# A nanobody against a bacterial plasmid stabilization protein

Target, plasmid stabilization protein: MTWTIKISAQAEKYYKRIDKNRWKAVKVKLNELSNLDSPLQHNQVRPLIGDLKGFYRMRIGKIRVIFTILEEEKIIAIVNILPRGNAY

Starting nanobody binder, numbered sequentially along its chain: QVQLQESGGGLVQPGGSLRLSCAASGFTDSRDLSYWVRQAPEKGLEWVSTITYSGSLKYYADSVKGRFTVSRDNAKNTLYLQMNSLKPEDAAQYYCAKYYFDGKGDYRTYRGQGTQVTVSS

This is the structural model for those sequences.
């Protein structure tokens, strides 16, 4: 069972700017996420609240990946990738 | 009864514009995420855009960034997609959707019936 990863234009801008080792780490974690029965089973995933309700965050070292789930479509939509501590 | 109703589709020439609307009713908590997806013949569903409840954050697929604008009017419970510089590849059935907590312990996706966008030279 595999989820399809779709990446927003905003998230693509960030990942093109990070070094090769960090990008490899992100790709590994996105692959792990896509192969779970539910992305919410991943131990580094937590829900966001407030205005970001419906989004989830996955931490990868100094990087946060922000995504939402289009469950019926089996899509994980990566809406942002940003450093830890930055505003979403 | 929860309903999403899209409108505003139609036939347009390449380079033209359309504005899609999605009226929502029956949702008890309108603070969930809203988004647009589309489906062309013989293709899977494609995510197009997502907007936060406040409208402060908007996200787009690379294929539409710079040409499409998502917005919402929460007083009217209505979601919009302004589509400019339309290309033949944008032709599809467009659906609005909500990722919504139904009060029974789980989030569910609700999707309307769609509205057809046709782009012909």

Every structure and outcome here is a computed prediction, not a measurement.

## The CDR loops along target D51 to Y56

Q: After T50->N/T52->K/Y99->F, does the binder bind the target more or less avidly?

A: Much less avidly, the prediction suggests. In the starting design, binder T50 and T52 rest against target F55, while binder Y99 touches target G54 and hydrogen-bonds to target Y56. Phenylalanine lacks the hydroxyl for that bond, but the mutant cannot be placed reliably, so the cause is uncertain. The starting design remains the current lead.

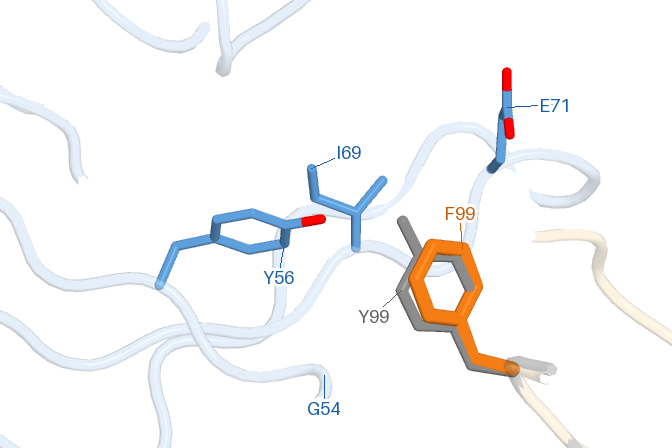
Y99->F overlaid on the lead's pose, with the old side chain gray, the new one orange, and target G54, Y56, I69 and E71 blue. In every panel, a dashed line is a polar contact in that particular model; the description keeps to bonds found in a majority of the models.

Q: What happens to binding when the binder carries S54->A/S56->L/Y59->W?

A: Predicted binding deteriorates sharply, leaving no trustworthy pose. Both serines hydrogen-bond to target D51, which the alanine and leucine side chains cannot do. Tryptophan may also fit poorly where binder Y59 meets target F55 and V79.

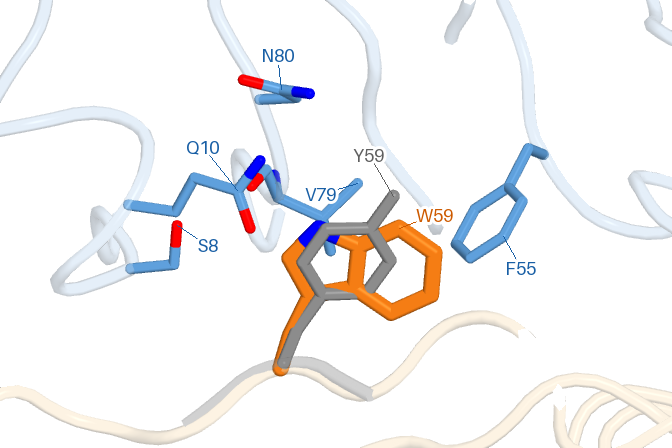
Y59->W overlaid on the lead's pose, with target Q10, F55, V79 and N80.

Q: If we make L33->G/G103->P, do we lose affinity?

A: No, predicted affinity is roughly kept. Binder position 33 gives up its packing against target G54, F55 and T68, and position 103 has no lasting contact either way. New hydrogen bonds from binder T52, Y59 and Y99 to target D51, Y88 and T68, respectively, may compensate. Neither replacement is carried forward.

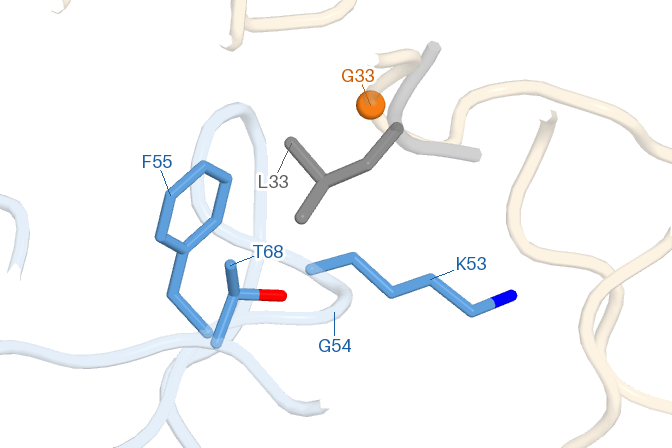
L33->G with target K53, G54, F55 and T68.

Q: So if I introduce Y99->F/T109->E, does binding go down?

A: Yes, modelled binding drops steeply, and no dependable pose emerges. Binder position 99 again loses the hydroxyl that bonds to target Y56. Binder T109 grazes target E71 and E72, so a glutamate there may also be repelled.

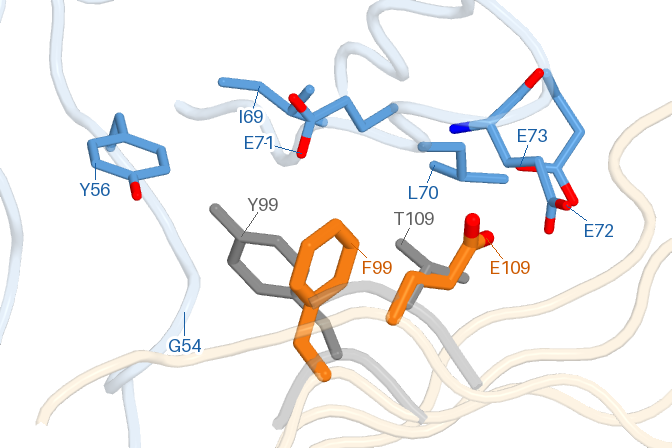
Y99->F/T109->E overlaid on the lead's pose, with target Y56, E71 and E72.

Q: Is D32->G/Y107->F something I'd regret ordering?

A: Probably; predicted binding gets much worse. In the current lead, binder D32 brushes target K53 and binder Y107 lies against it. Removing a negative charge near that lysine, or loosening CDR1 with glycine, could hurt, but there is no reliable mutant pose to check.

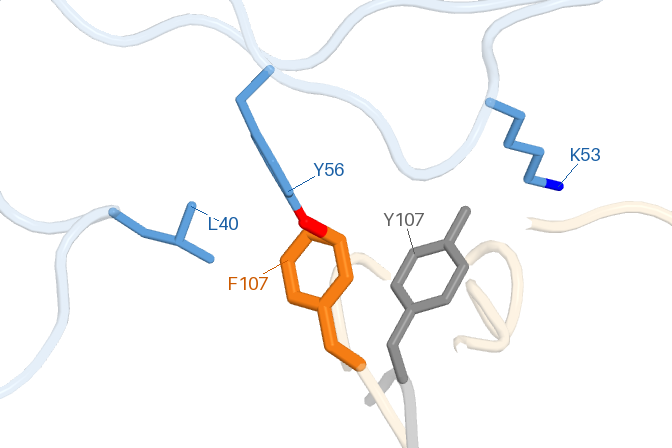
Y107->F with target L40, K53 and Y56.

## CDR2 and CDR3 around target D51 and Y56

Q: After T52->R/S54->K/L57->V, is the target bound more or less avidly?

A: Far less avidly in the prediction, which finds no convincing placement. Binder T52 sits against target F55, binder S54 bonds to target D51, and binder L57 only skims the surface. Positive charges might seem to suit D51, but these long side chains may not fit where short ones do.

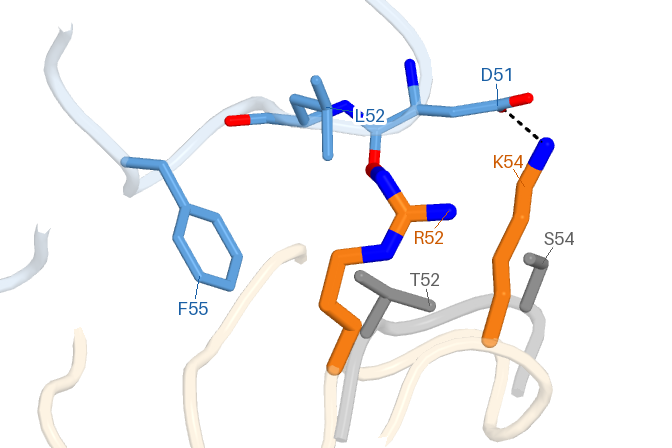
T52->R/S54->K with target D51, L52 and F55.

Q: What happens to binding with T52->H/Y53->K?

A: It is expected to deteriorate badly, and the pose becomes uncertain. Binder Y53 has only a glancing contact with target D51 to lose. Like lysine and arginine before it, histidine at binder position 52 may crowd target F55, though none is tested alone.

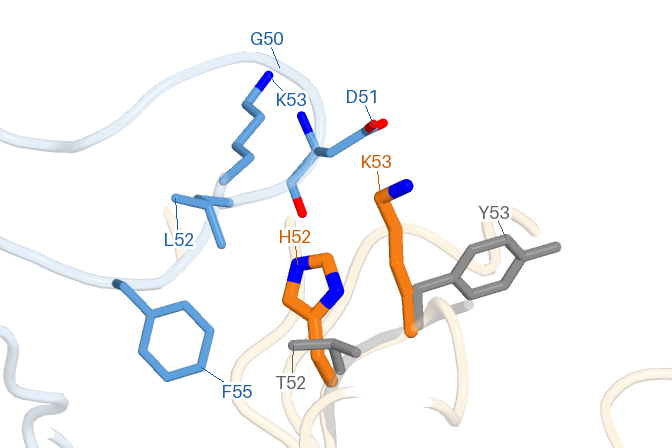
T52->H/Y53->K with target D51, L52, K53 and F55.

Q: If we make L57->I/Y99->R, do we lose affinity?

A: No, we gain predicted affinity, and this mutant becomes the current lead. Binder R99 keeps the hydrogen bond to target Y56, packs against that residue and adds a salt bridge to target E71. Binder I57 stays peripheral, so arginine is the likelier contributor. However, binder T52 and Y53 also gain hydrogen bonds to target D51.

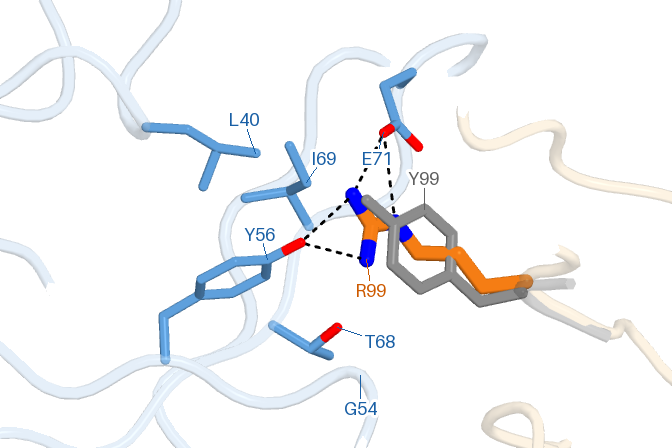
Y99->R with target G54, Y56, T68 and E71.

## CDR1 facing target K53 and L70

Q: So if I introduce D29->Y/Y35->L/T52->S, does binding go down?

A: No, computed binding goes up greatly, making this the current lead. Binder position 29 loses its salt bridge to target K53, binder position 35 eases off target L70, and binder S52 keeps the bond to target D51. Meanwhile, binder L33 gains a backbone-to-backbone hydrogen bond with target K53, binder D32 settles against that lysine, and binder L45 reaches target I75. Smaller side chains at 35 and 52 may permit a closer fit, but no replacement can take sole credit.

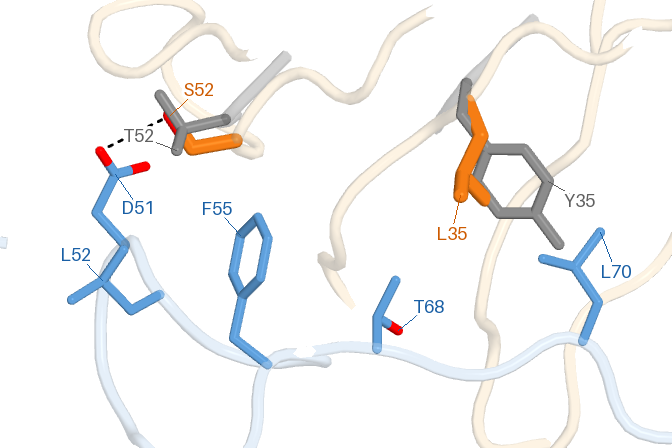
Y35->L/T52->S with target D51, F55, T68 and L70.

Q: Would I regret ordering L35->Y/K58->T?

A: Probably; modelled binding is far worse. The restored binder Y35 presses on target L70 and hydrogen-bonds to target E73, while binder position 58 makes no steady contact. Yet binder L33 loses its backbone bond to target K53, and binder L45 leaves target I75. The larger ring may win local contacts at the expense of the overall fit.

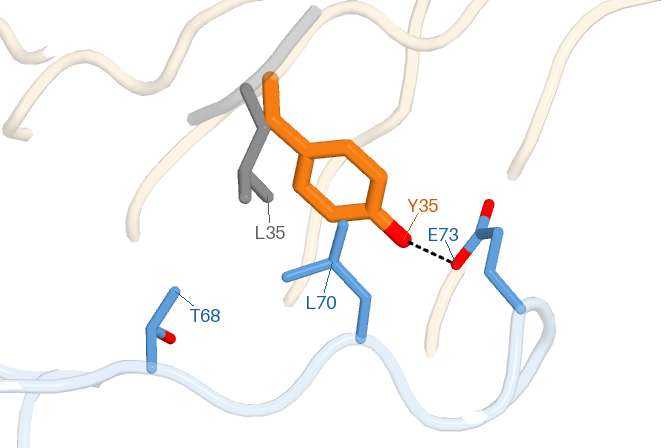
L35->Y with target T68, L70 and E73.

Q: After D32->I/L35->Y/G103->P, does the binder hold on more or less avidly?

A: Much less avidly, as computed. Binder I32 lets go of target K53, binder Y35 leans on target L70 and E73, and binder P103 stays unengaged. The contacts from binder L33 to the target K53 backbone and from binder L45 to target I75 disappear again.

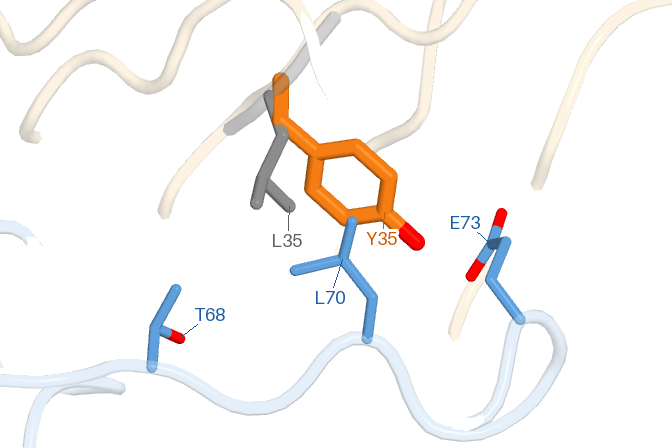
L35->Y beside target T68, L70 and E73.

Q: What happens when the binder carries R31->Y/D32->I/L35->Y?

A: Predicted binding deteriorates severely. Binder position 31 loses its faint touch on target K53, and binder Y35 meets target L70. Binder I32 does contact K53 here, yet binder L33 still loses its backbone bond, so touching the lysine appears insufficient.

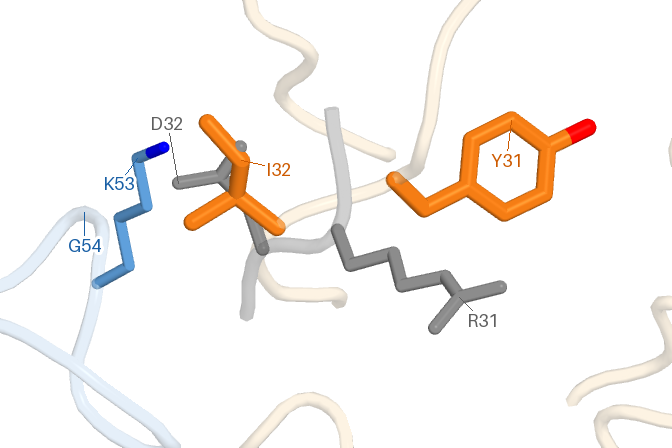
R31->Y/D32->I with target K53 and G54.

Q: If we make D32->I/L35->Y/K104->N, do we lose affinity?

A: Yes, expected affinity falls a long way. Binder I32 stays against target K53, binder Y35 bonds to target E73, and binder position 104 remains unengaged. Binder L33 loses both its backbone bond and its packing against target T68, again suggesting a disturbed fit.

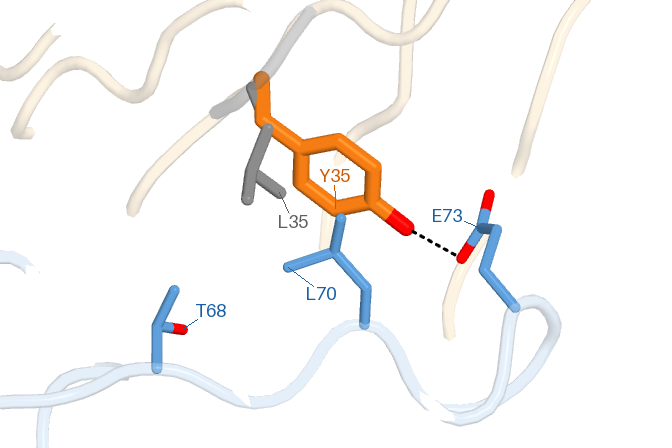
L35->Y near target T68, L70 and E73.

Q: So if I introduce D32->I/K58->T, does binding go down?

A: Yes, it drops heavily in the prediction, even with binder L35 retained. Target K53 loses its contact with binder position 32 and its backbone bond to binder L33, while binder T58 merely grazes target Q10. Aspartate may help hold CDR1 beside the positive lysine, although K58->T could share the blame.

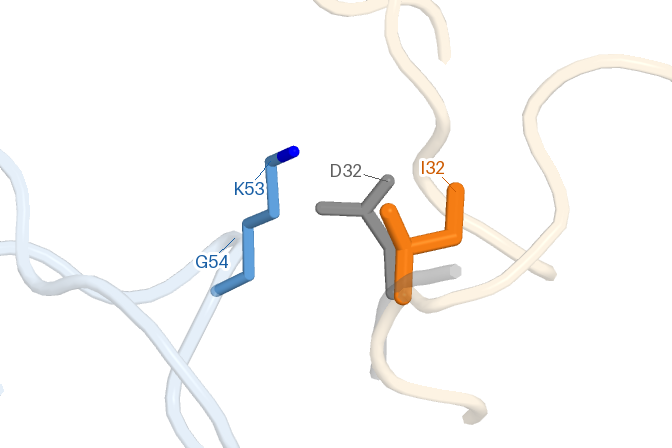
D32->I with target K53 and G54.

Q: Is D32->I/L35->Y/G105->F an order I'd regret?

A: Probably; computed binding gets much worse. Neither I32 nor F105 of the binder holds a steady contact. Binder Y35 engages target L70 and E73, but the backbone bond to target K53 and the contact with target I75 go, as in every mutant that restores this tyrosine.

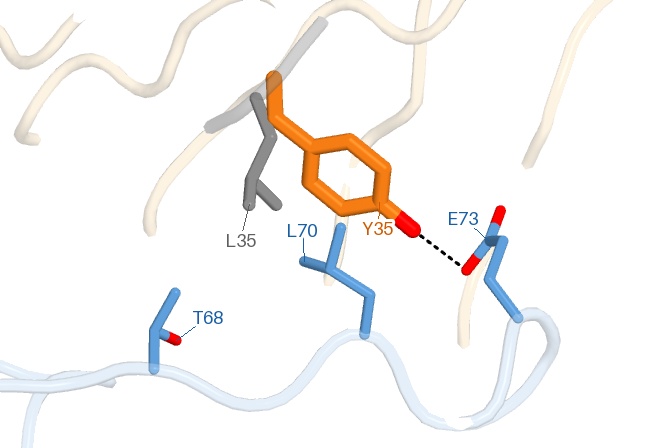
L35->Y alongside target T68, L70 and E73.

## CDR2 over target F55 and V79

Q: After D32->Q/T50->V/S54->R, does the binder bind more or less avidly?

A: Far less avidly, by prediction. Binder Q32 still touches target K53, and binder V50 reaches target V79 as well as F55. Binder R54 keeps the backbone bond to target D51 but loses serine's side-chain bond, and binder R99 slips off target G54. These losses may matter, but with other contacts gained, they do not fully explain the fall.

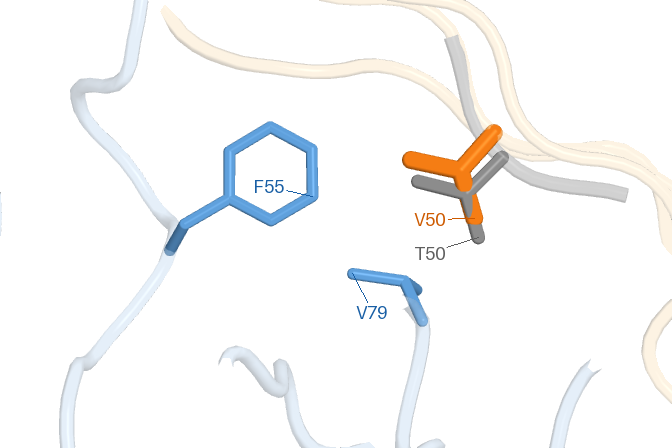
T50->V with target F55 and V79.

## The whole interface

The best design overall carries D29->Y/Y35->L/T52->S/L57->I/Y99->R and is predicted to bind far better than the start, with a confidently modelled interface.

Its sequence is: QVQLQESGGGLVQPGGSLRLSCAASGFTYSRDLSLWVRQAPEKGLEWVSTISYSGSIKYYADSVKGRFTVSRDNAKNTLYLQMNSLKPEDAAQYYCAKRYFDGKGDYRTYRGQGTQVTVSS

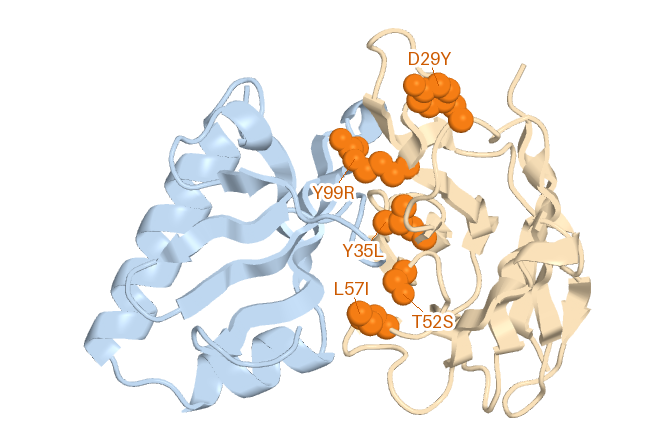
The final complex, with the target pale blue, the binder pale orange and side chains that differ from the start as orange spheres.

Because replacements always come in groups, the preferences at single positions are inferences. The predictions favor small hydroxyl side chains at binder positions 52, 54 and 56, bonding to target D51. At binder position 99 they favor arginine, which reaches both target Y56 and E71. In CDR1 they favor aspartate at 32 and leucine at 35, which accompany the backbone bond from binder L33 to target K53.

Binder T50 and Y59 cover target F55. The binder's framework adds hydrophobic packing through L45 and W47, a backbone bond from Y60 to target A9, and a salt bridge from R111 to target E73, though these framework positions are never varied.

The predictions argue against bulky or positive side chains at binder positions 52 and 54, phenylalanine at 99, replacing D32, and returning to tyrosine at 35. They favor a well-seated backbone over extra contacts from one large side chain.